Interviewer: What surface does the binder cover? The target is an ACT domain-containing protein from Nitrososphaerota, possibly just one domain of it, and the binder is an antibody Fv.

Target sequence: MSRRRLLVRLSNSYEAVLKLLLFAKQGRISLRELHLKSDDDEISAEMVVEAPPEKVDWFVKKASGSPIVIECRSLE

Starting design: VH: QVQLQQSGAELVKPGASVKISCKASGYTFTSYLMNWVKQRPGKGLEWIGQIRTRDGITNYNGKFKGKATLTADKSSSTAYMQFSSLTSEDSAVYFCARTREGGTEGMDYWGQGTTLTVSS VL: DIQMTQTTSSLSASLGDRVSISCRASQDILGFLNWYQQKPDGTVKLLIHYASTLQSGVPSRFSGSGFGTDYSLTITNLEQEDIATYFCQQYLNNPYTFGAGTKLEIK

Folding the sequences together gives this model.
């Protein structure tokens, strides 16, 4: 189990947020915090997640390969 | 005006390889993913995969993984799909189609299609 | 894999008619569904994204509805240019799968 803080830049749409949460559910990621901000053309999501490191890595890879995700990276 | 110009029809023998091109113009190539779709005559459509043109990240339909290889050349604004070990089941029309990065995930513009015929 | 079923393979209608084309998913796809039009010359166009949102430049006589497993595309006031095959596509999960298509003919 590791606690990770992730920054995700998304399309400015409800569909993008829904799909992000779906990816977390599919990866069985425990979502501790989710902070969303909308800045004109994008939604910025700051996530605090808790899961085994390999599941978090899977989630980051899954999100990064999706058209609705502009960027997904670990902050710490 | 947006254009996706695909390479011409291919007639090949079983076991050969082929590389189909999709040249983009009229938009910023690196702002879009390029999808590839298979259509056999009188059949439905099958999504083969997509490539994010700005960094080359690919996402394949597992059915086509190992069969199809997607690449993109930013300098020529051209996406490529290479097939290997062709069989008669690969005879189809193949489309390239773009999806805006950070957009709606729809394939909002399609190439004209490339007919591939695999016969002995 | 998520299967998309369009039970009607072809449909015949008159100019000015209203038609609906059905699409069913084998599991809940949460509205992650697109509709495409393929003209007889092979050209393909995106009509509807996310079940009900009209793509820019598409006439308002096209509309989409549904959520969960059952979706439909409705075309009102049919015109000659609407002769085409219509495909639904789910994009919830890889592989992004299509229905078999519904061919619309004008009688």

Designer: It covers a helix face and a neighbouring loop. The helix presents Glu15, Leu18, Lys19, Leu22 and Gln26, mostly to the light chain. The heavy chain takes the stretch from Ser64 to Ile70, including the loop around Pro67, and also reaches Ser11.

All structures and changes in binding here are computed, not measured. H: and L: mark the antibody's heavy and light chains, each numbered sequentially, and target residues have no prefix. Each candidate is compared with the baseline, the best design so far.

Interviewer: What happens with H:T99S and L:L92F?

Designer: H:Thr99 rests on Pro67, and L:Leu92 on Leu22. Predicted affinity is lower, and no reliable binding pose emerges. Losing a methyl group or adding a bulky ring could spoil the fit, but the two swaps can't be separated.

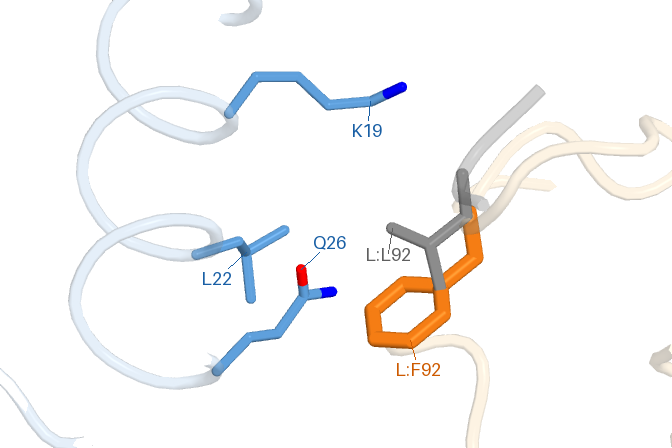
L:L92F near Lys19, Leu22 and Gln26, with the old side chain gray, the new one orange and the target's residues blue. Each close-up shows one of several predicted models, with close polar atoms joined by dashes; the text counts only contacts that most of the models share.

Interviewer: And H:L33V with L:Y50F?

Designer: H:Leu33 lies against Pro67, and L:Tyr50 against Glu15. The pair is predicted to be tolerated, with no real gain, so the baseline stays. The valine only grazes Pro67 and the phenylalanine Leu18, while L:Tyr91 picks up a hydrogen bond to Glu15, perhaps compensating.

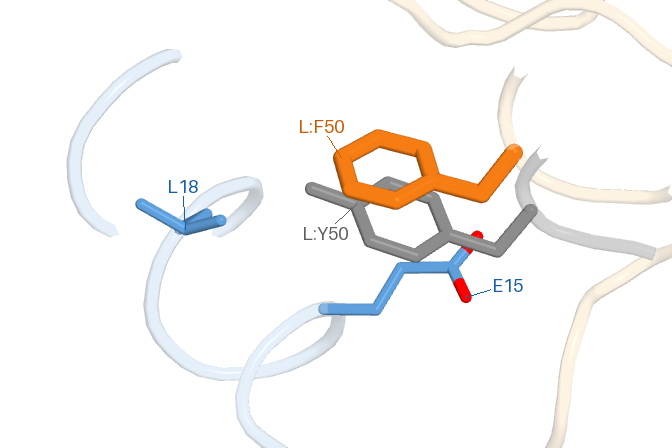
L:Y50F with Glu15 and Leu18.

Interviewer: How about H:R54Y and L:Y96T?

Designer: H:Arg54 hydrogen-bonds to the Ile70 backbone, while L:Tyr96 has no steady target contact. The modelled interaction gets weaker, and the pose is uncertain. Tyrosine may fail to replace arginine's flexible reach, or L:Tyr96 may support the binding loops from behind.

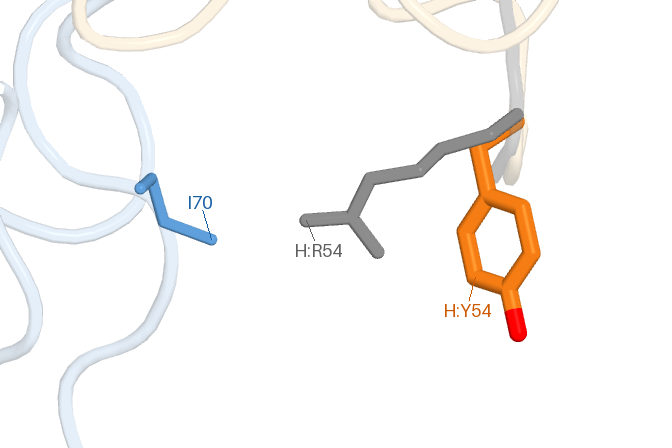
H:R54Y near Ile70, laid onto the earlier design's pose.

Interviewer: Suppose we combine L:F32G, L:Y91E and L:L92I.

Designer: L:Phe32 covers Leu18 and Lys19, the L:Tyr91 backbone hydrogen-bonds to Lys19, and L:Leu92 touches Leu22. Together the swaps are predicted to be damaging, leaving no dependable pose. Removing two aromatic rings plausibly strips away much of the surface facing the helix.

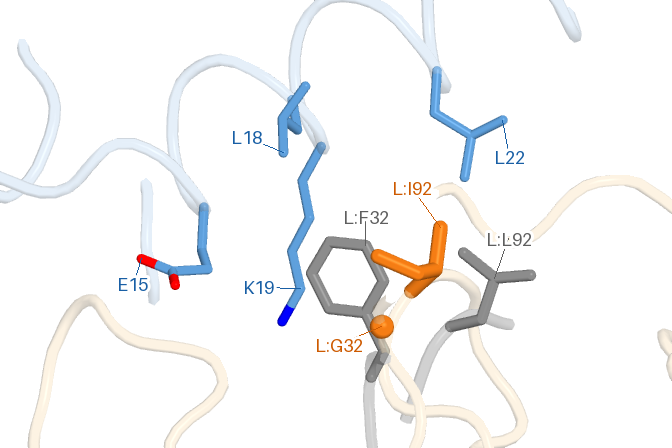
L:F32G and L:L92I with Glu15, Leu18, Lys19 and Leu22.

Interviewer: What about L:Y50K, L:Y91E and L:L92W?

Designer: The original residues meet Glu15, Lys19 and Leu22, respectively. Predicted affinity drops, with no convincing placement on the target. The new charges look complementary to Glu15 and Lys19, but may not repay the loss of two tyrosines, and the tryptophan could also crowd the site.

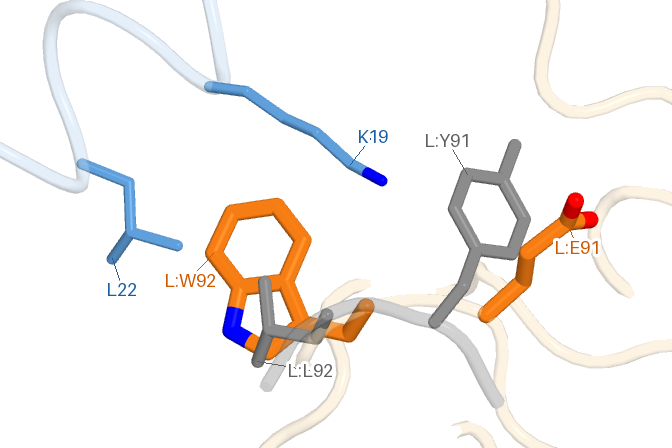
L:L92W and L:Y91E beside Lys19 and Leu22.

Interviewer: And L:Y50R alone?

Designer: It replaces the ring lying against Glu15, and the modelled interaction weakens. There is no trustworthy pose to inspect, but I infer that a nearby acid isn't enough to make a positive charge useful here. The ring's shape may matter more.

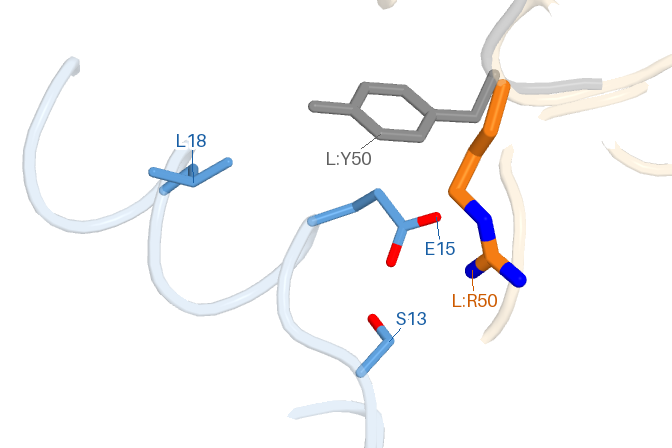
L:Y50R laid onto the earlier design's pose, near Ser13, Glu15 and Leu18.

Interviewer: What does H:L33W do?

Designer: H:Leu33 sits on Pro67. This swap is predicted to be strongly advantageous, and becomes the baseline. Tryptophan spans both Gly65 and Pro67, and H:Asn59 gains a hydrogen bond to the Gly65 backbone, although H:Arg54 loses its bond and H:Thr99 loosens. Glycine leaves its backbone exposed and proline offers a nonpolar ring, so a broad, flat indole probably suits them both.

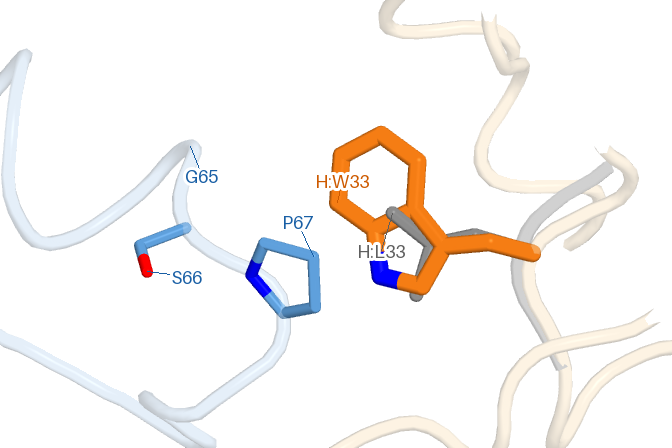
H:L33W with Gly65, Ser66 and Pro67.

Interviewer: Where do H:T99I and H:E101I take us?

Designer: Both old residues brush Pro67, and H:Glu101 also brushes Ile70. Predicted affinity is higher, so both swaps carry forward. The isoleucines still touch only lightly, with H:Ile101 adding Val69. H:Arg54 regains its bond to Ile70, while H:Gly102 loses one to Ser11. Nonpolar side chains may suit this greasy patch, but the contacts don't clearly explain the gain.

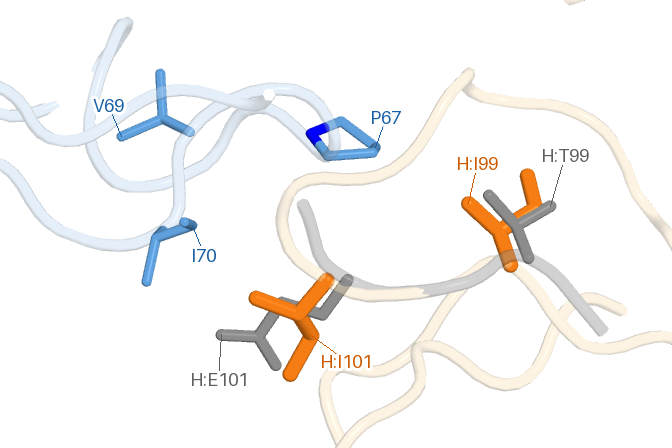
H:E101I and H:T99I near Pro67, Val69 and Ile70.

Interviewer: What of H:W33Y, H:R100H and H:I101E?

Designer: H:Trp33 covers Gly65 and Pro67, H:Arg100 grazes Pro67, and H:Ile101 skims Pro67, Val69 and Ile70. The modelled interaction gets much weaker. Tyrosine keeps Pro67 and hydrogen-bonds to the Gly65 backbone, histidine still grazes Pro67, and glutamate loses Val69. Perhaps a hydrogen bond can't replace the indole's area, though the restored charge or the histidine could be responsible.

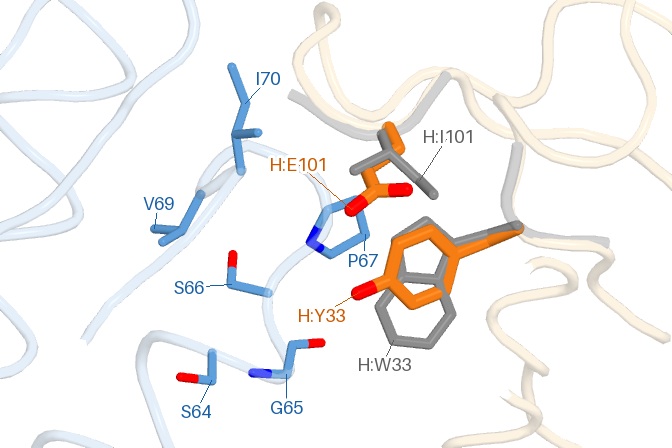
H:W33Y and H:I101E along Ser64, Gly65, Ser66, Pro67, Val69 and Ile70.

Interviewer: How does L:F32I fare?

Designer: In this baseline, L:Phe32 lies across Glu15, Leu18 and Lys19. Predicted affinity falls sharply, and no clear pose remains. Being hydrophobic seems insufficient here: a branched side chain probably can't cover those residues as the flat ring does.

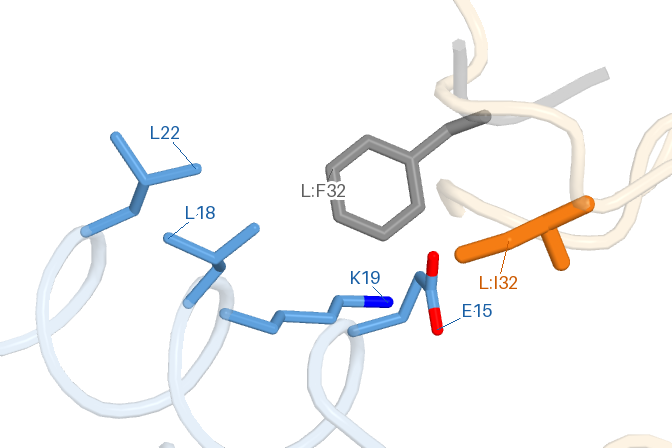
L:F32I with Glu15, Leu18, Lys19 and Leu22.

Interviewer: Consider H:R52K, L:Y50F and L:L92I.

Designer: H:Arg52 hydrogen-bonds to the Ser64 backbone, L:Tyr50 rests on Glu15, and L:Leu92 lightly meets Lys19 and Leu22. Predicted affinity is essentially unchanged, and the baseline stands. Lysine loses the bond, phenylalanine keeps Glu15, and isoleucine settles onto Leu22. Again, the L:Tyr50 hydroxyl looks dispensable.

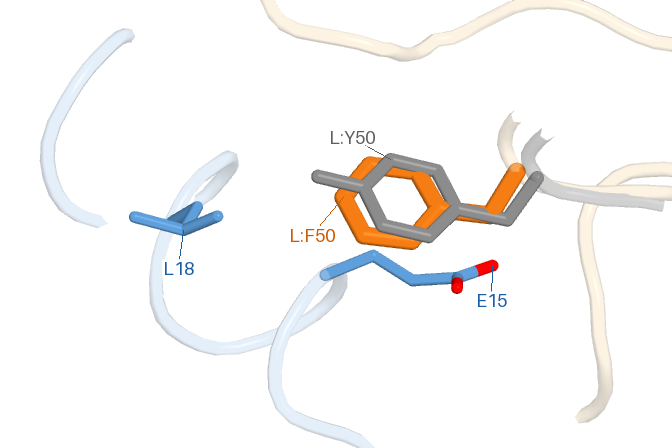
L:Y50F beside Glu15 and Leu18.

Interviewer: And if we take L:L30G with L:Y50D?

Designer: L:Leu30 leans on Leu22, and L:Tyr50 on Glu15. This candidate is predicted to be damaging. Glycine has no steady contact, and aspartate puts a negative charge close to Glu15. Lost packing and repulsion could both contribute, despite added hydrogen bonds to Ser11 and Glu15 elsewhere.

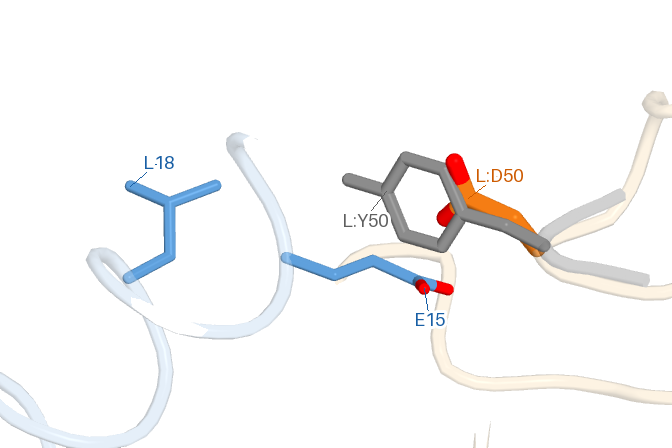
L:Y50D with Glu15 and Leu18.

Interviewer: What comes of H:R52K, H:I99T and H:E105D?

Designer: H:Arg52 bonds to the Ser64 backbone, and H:Ile99 grazes Pro67. H:Glu105 forms a salt bridge with Lys19 while lying against Pro67 and Ile68. Predicted affinity is far lower. Lysine and threonine preserve their contacts, but aspartate makes no steady ones. It is my main suspect, since it keeps the charge but is one carbon shorter, probably too short to reach.

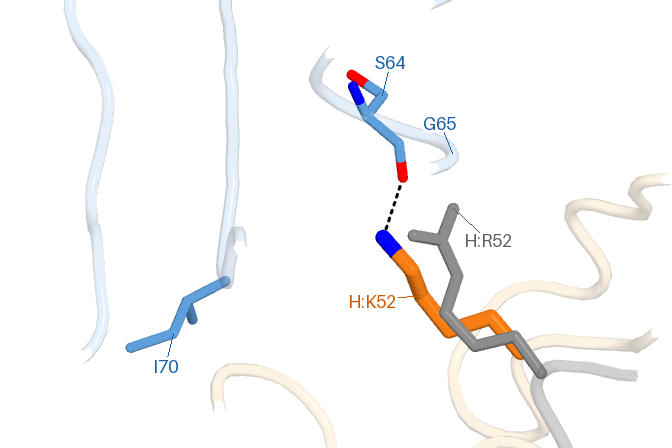
H:R52K near Ser64, Gly65 and Ile70.

Interviewer: How about H:N59D, H:R100K and L:L30F?

Designer: H:Asn59 hydrogen-bonds to the Gly65 backbone, H:Arg100 brushes Pro67, and L:Leu30 contacts Leu22. The modelled interaction gets stronger, and all three join the baseline. Aspartate only grazes Gly65, whose backbone now bonds to H:Gln50. Lysine still brushes Pro67, and phenylalanine lies on Leu22. H:Ile99 closes onto Pro67 and H:Gly102 regains Ser11, while H:Arg52 loses its bond. The larger ring may cover Leu22 better, but no swap can be credited individually.

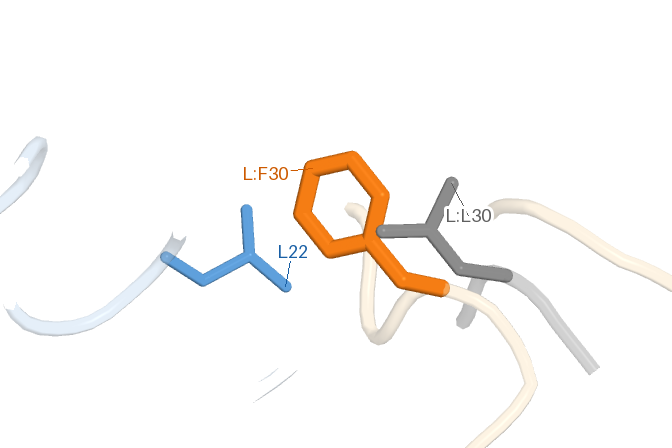
L:L30F with Leu22.

Interviewer: What happens with L:F32V and L:Y50Q?

Designer: L:Phe32 spans Glu15, Leu18 and Lys19, and L:Tyr50 also meets Glu15. The pair is predicted to be severely damaging, and the model finds no reliable pose. As with the earlier single swaps at these positions, losing ring surface against the helix is a likely reason.

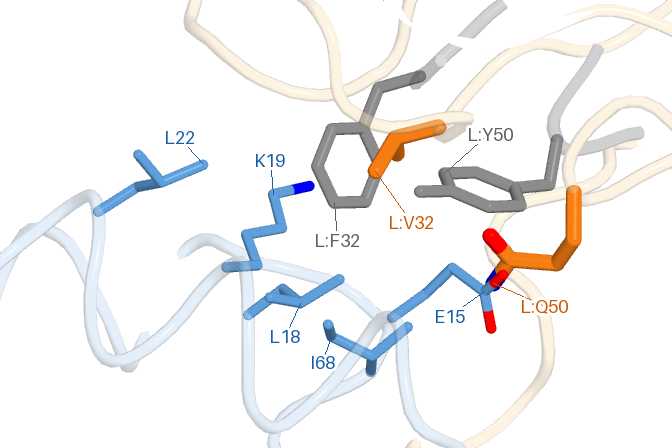
L:F32V and L:Y50Q with Glu15, Leu18, Lys19, Leu22 and Ile68.

Interviewer: And L:F32W with L:L92Y?

Designer: L:Phe32 has those same helix contacts, while L:Leu92 skims Lys19, Leu22 and Phe23. Predicted affinity goes down. Tryptophan trades Glu15 for Leu22, which the tyrosine also contacts. L:Phe30 loses its place on Leu22, and H:Glu105 loses a hydrogen bond to Ser66. The larger rings may be competing for the same space.

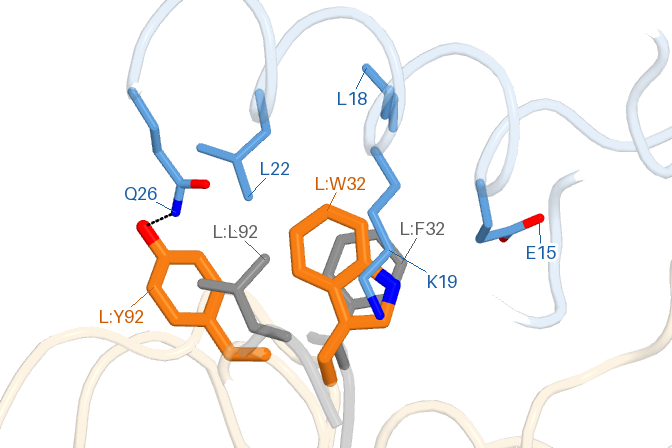
L:F32W and L:L92Y near Glu15, Leu18, Lys19, Leu22 and Gln26.

Interviewer: What do H:E105G and L:Y50A do?

Designer: H:Glu105 pairs with Lys19, bonds to Ser66 and lies against Pro67 and Ile68, while L:Tyr50 rests on Glu15. The modelled interaction becomes far weaker. Glycine merely brushes Ile68, and alanine Glu15. Losing the side chain that links helix and loop probably costs a lot, though the missing ring may share the blame.

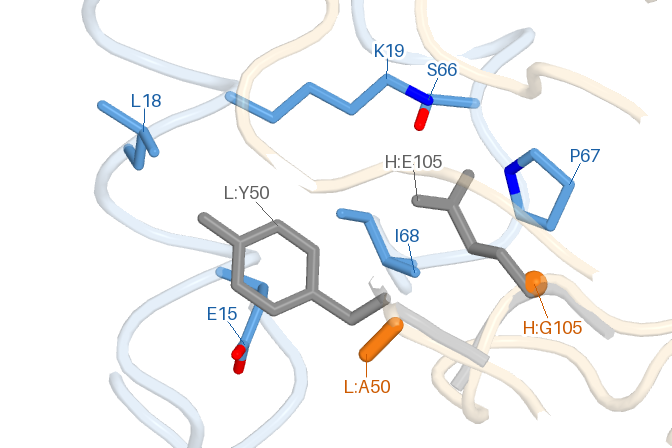
H:E105G and L:Y50A with Glu15, Leu18, Lys19, Ser66, Pro67 and Ile68.

Interviewer: Which design is best overall?

Designer: The one carrying H:L33W, H:N59D, H:T99I, H:R100K, H:E101I and L:L30F. Its predicted affinity is far higher than the starting design's, and its interface is modelled with confidence.

Final design: VH: QVQLQQSGAELVKPGASVKISCKASGYTFTSYWMNWVKQRPGKGLEWIGQIRTRDGITDYNGKFKGKATLTADKSSSTAYMQFSSLTSEDSAVYFCARIKIGGTEGMDYWGQGTTLTVSS VL: DIQMTQTTSSLSASLGDRVSISCRASQDIFGFLNWYQQKPDGTVKLLIHYASTLQSGVPSRFSGSGFGTDYSLTITNLEQEDIATYFCQQYLNNPYTFGAGTKLEIK

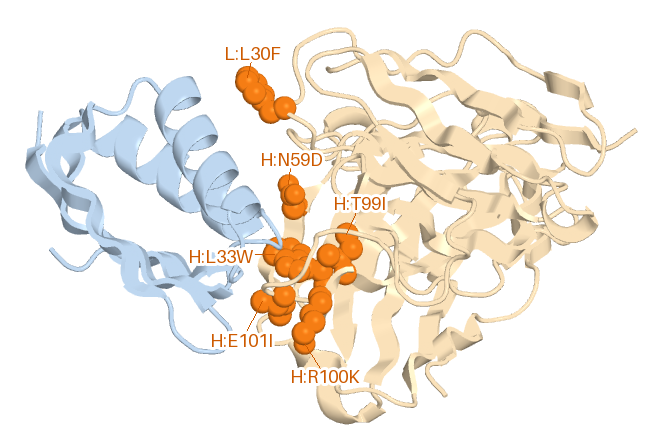
The whole final complex, with the target pale blue, the binder pale orange and side chains that differ from the start as orange spheres.

Interviewer: So what does this target want from a binder?

Designer: On the loop, the predictions favor a broad ring over Gly65 and Pro67, most clearly H:Trp33. Nonpolar H:Ile99 and H:Ile101 are favored as a pair. Around them, H:Gln50 and H:Arg54 hydrogen-bond to the target's backbone, and the backbones of H:Gly102 and H:Gly103 engage Ser11. H:Glu105 seems to need its full length to pair with Lys19 while touching the loop.

On the helix, they favor phenylalanine at L:32, tyrosine or phenylalanine at L:50, and a hydrophobic side chain at L:30 over Leu22, with the L:Tyr91 backbone bonding to Lys19. Leucine or isoleucine suits L:92.

They argue against replacing the rings at L:32 and L:50 with small, branched or charged side chains, even a charge opposite to Glu15. With less certainty, because those swaps come in combinations, they also disfavor shortening H:Glu105 and crowding large rings into L:32 and L:92.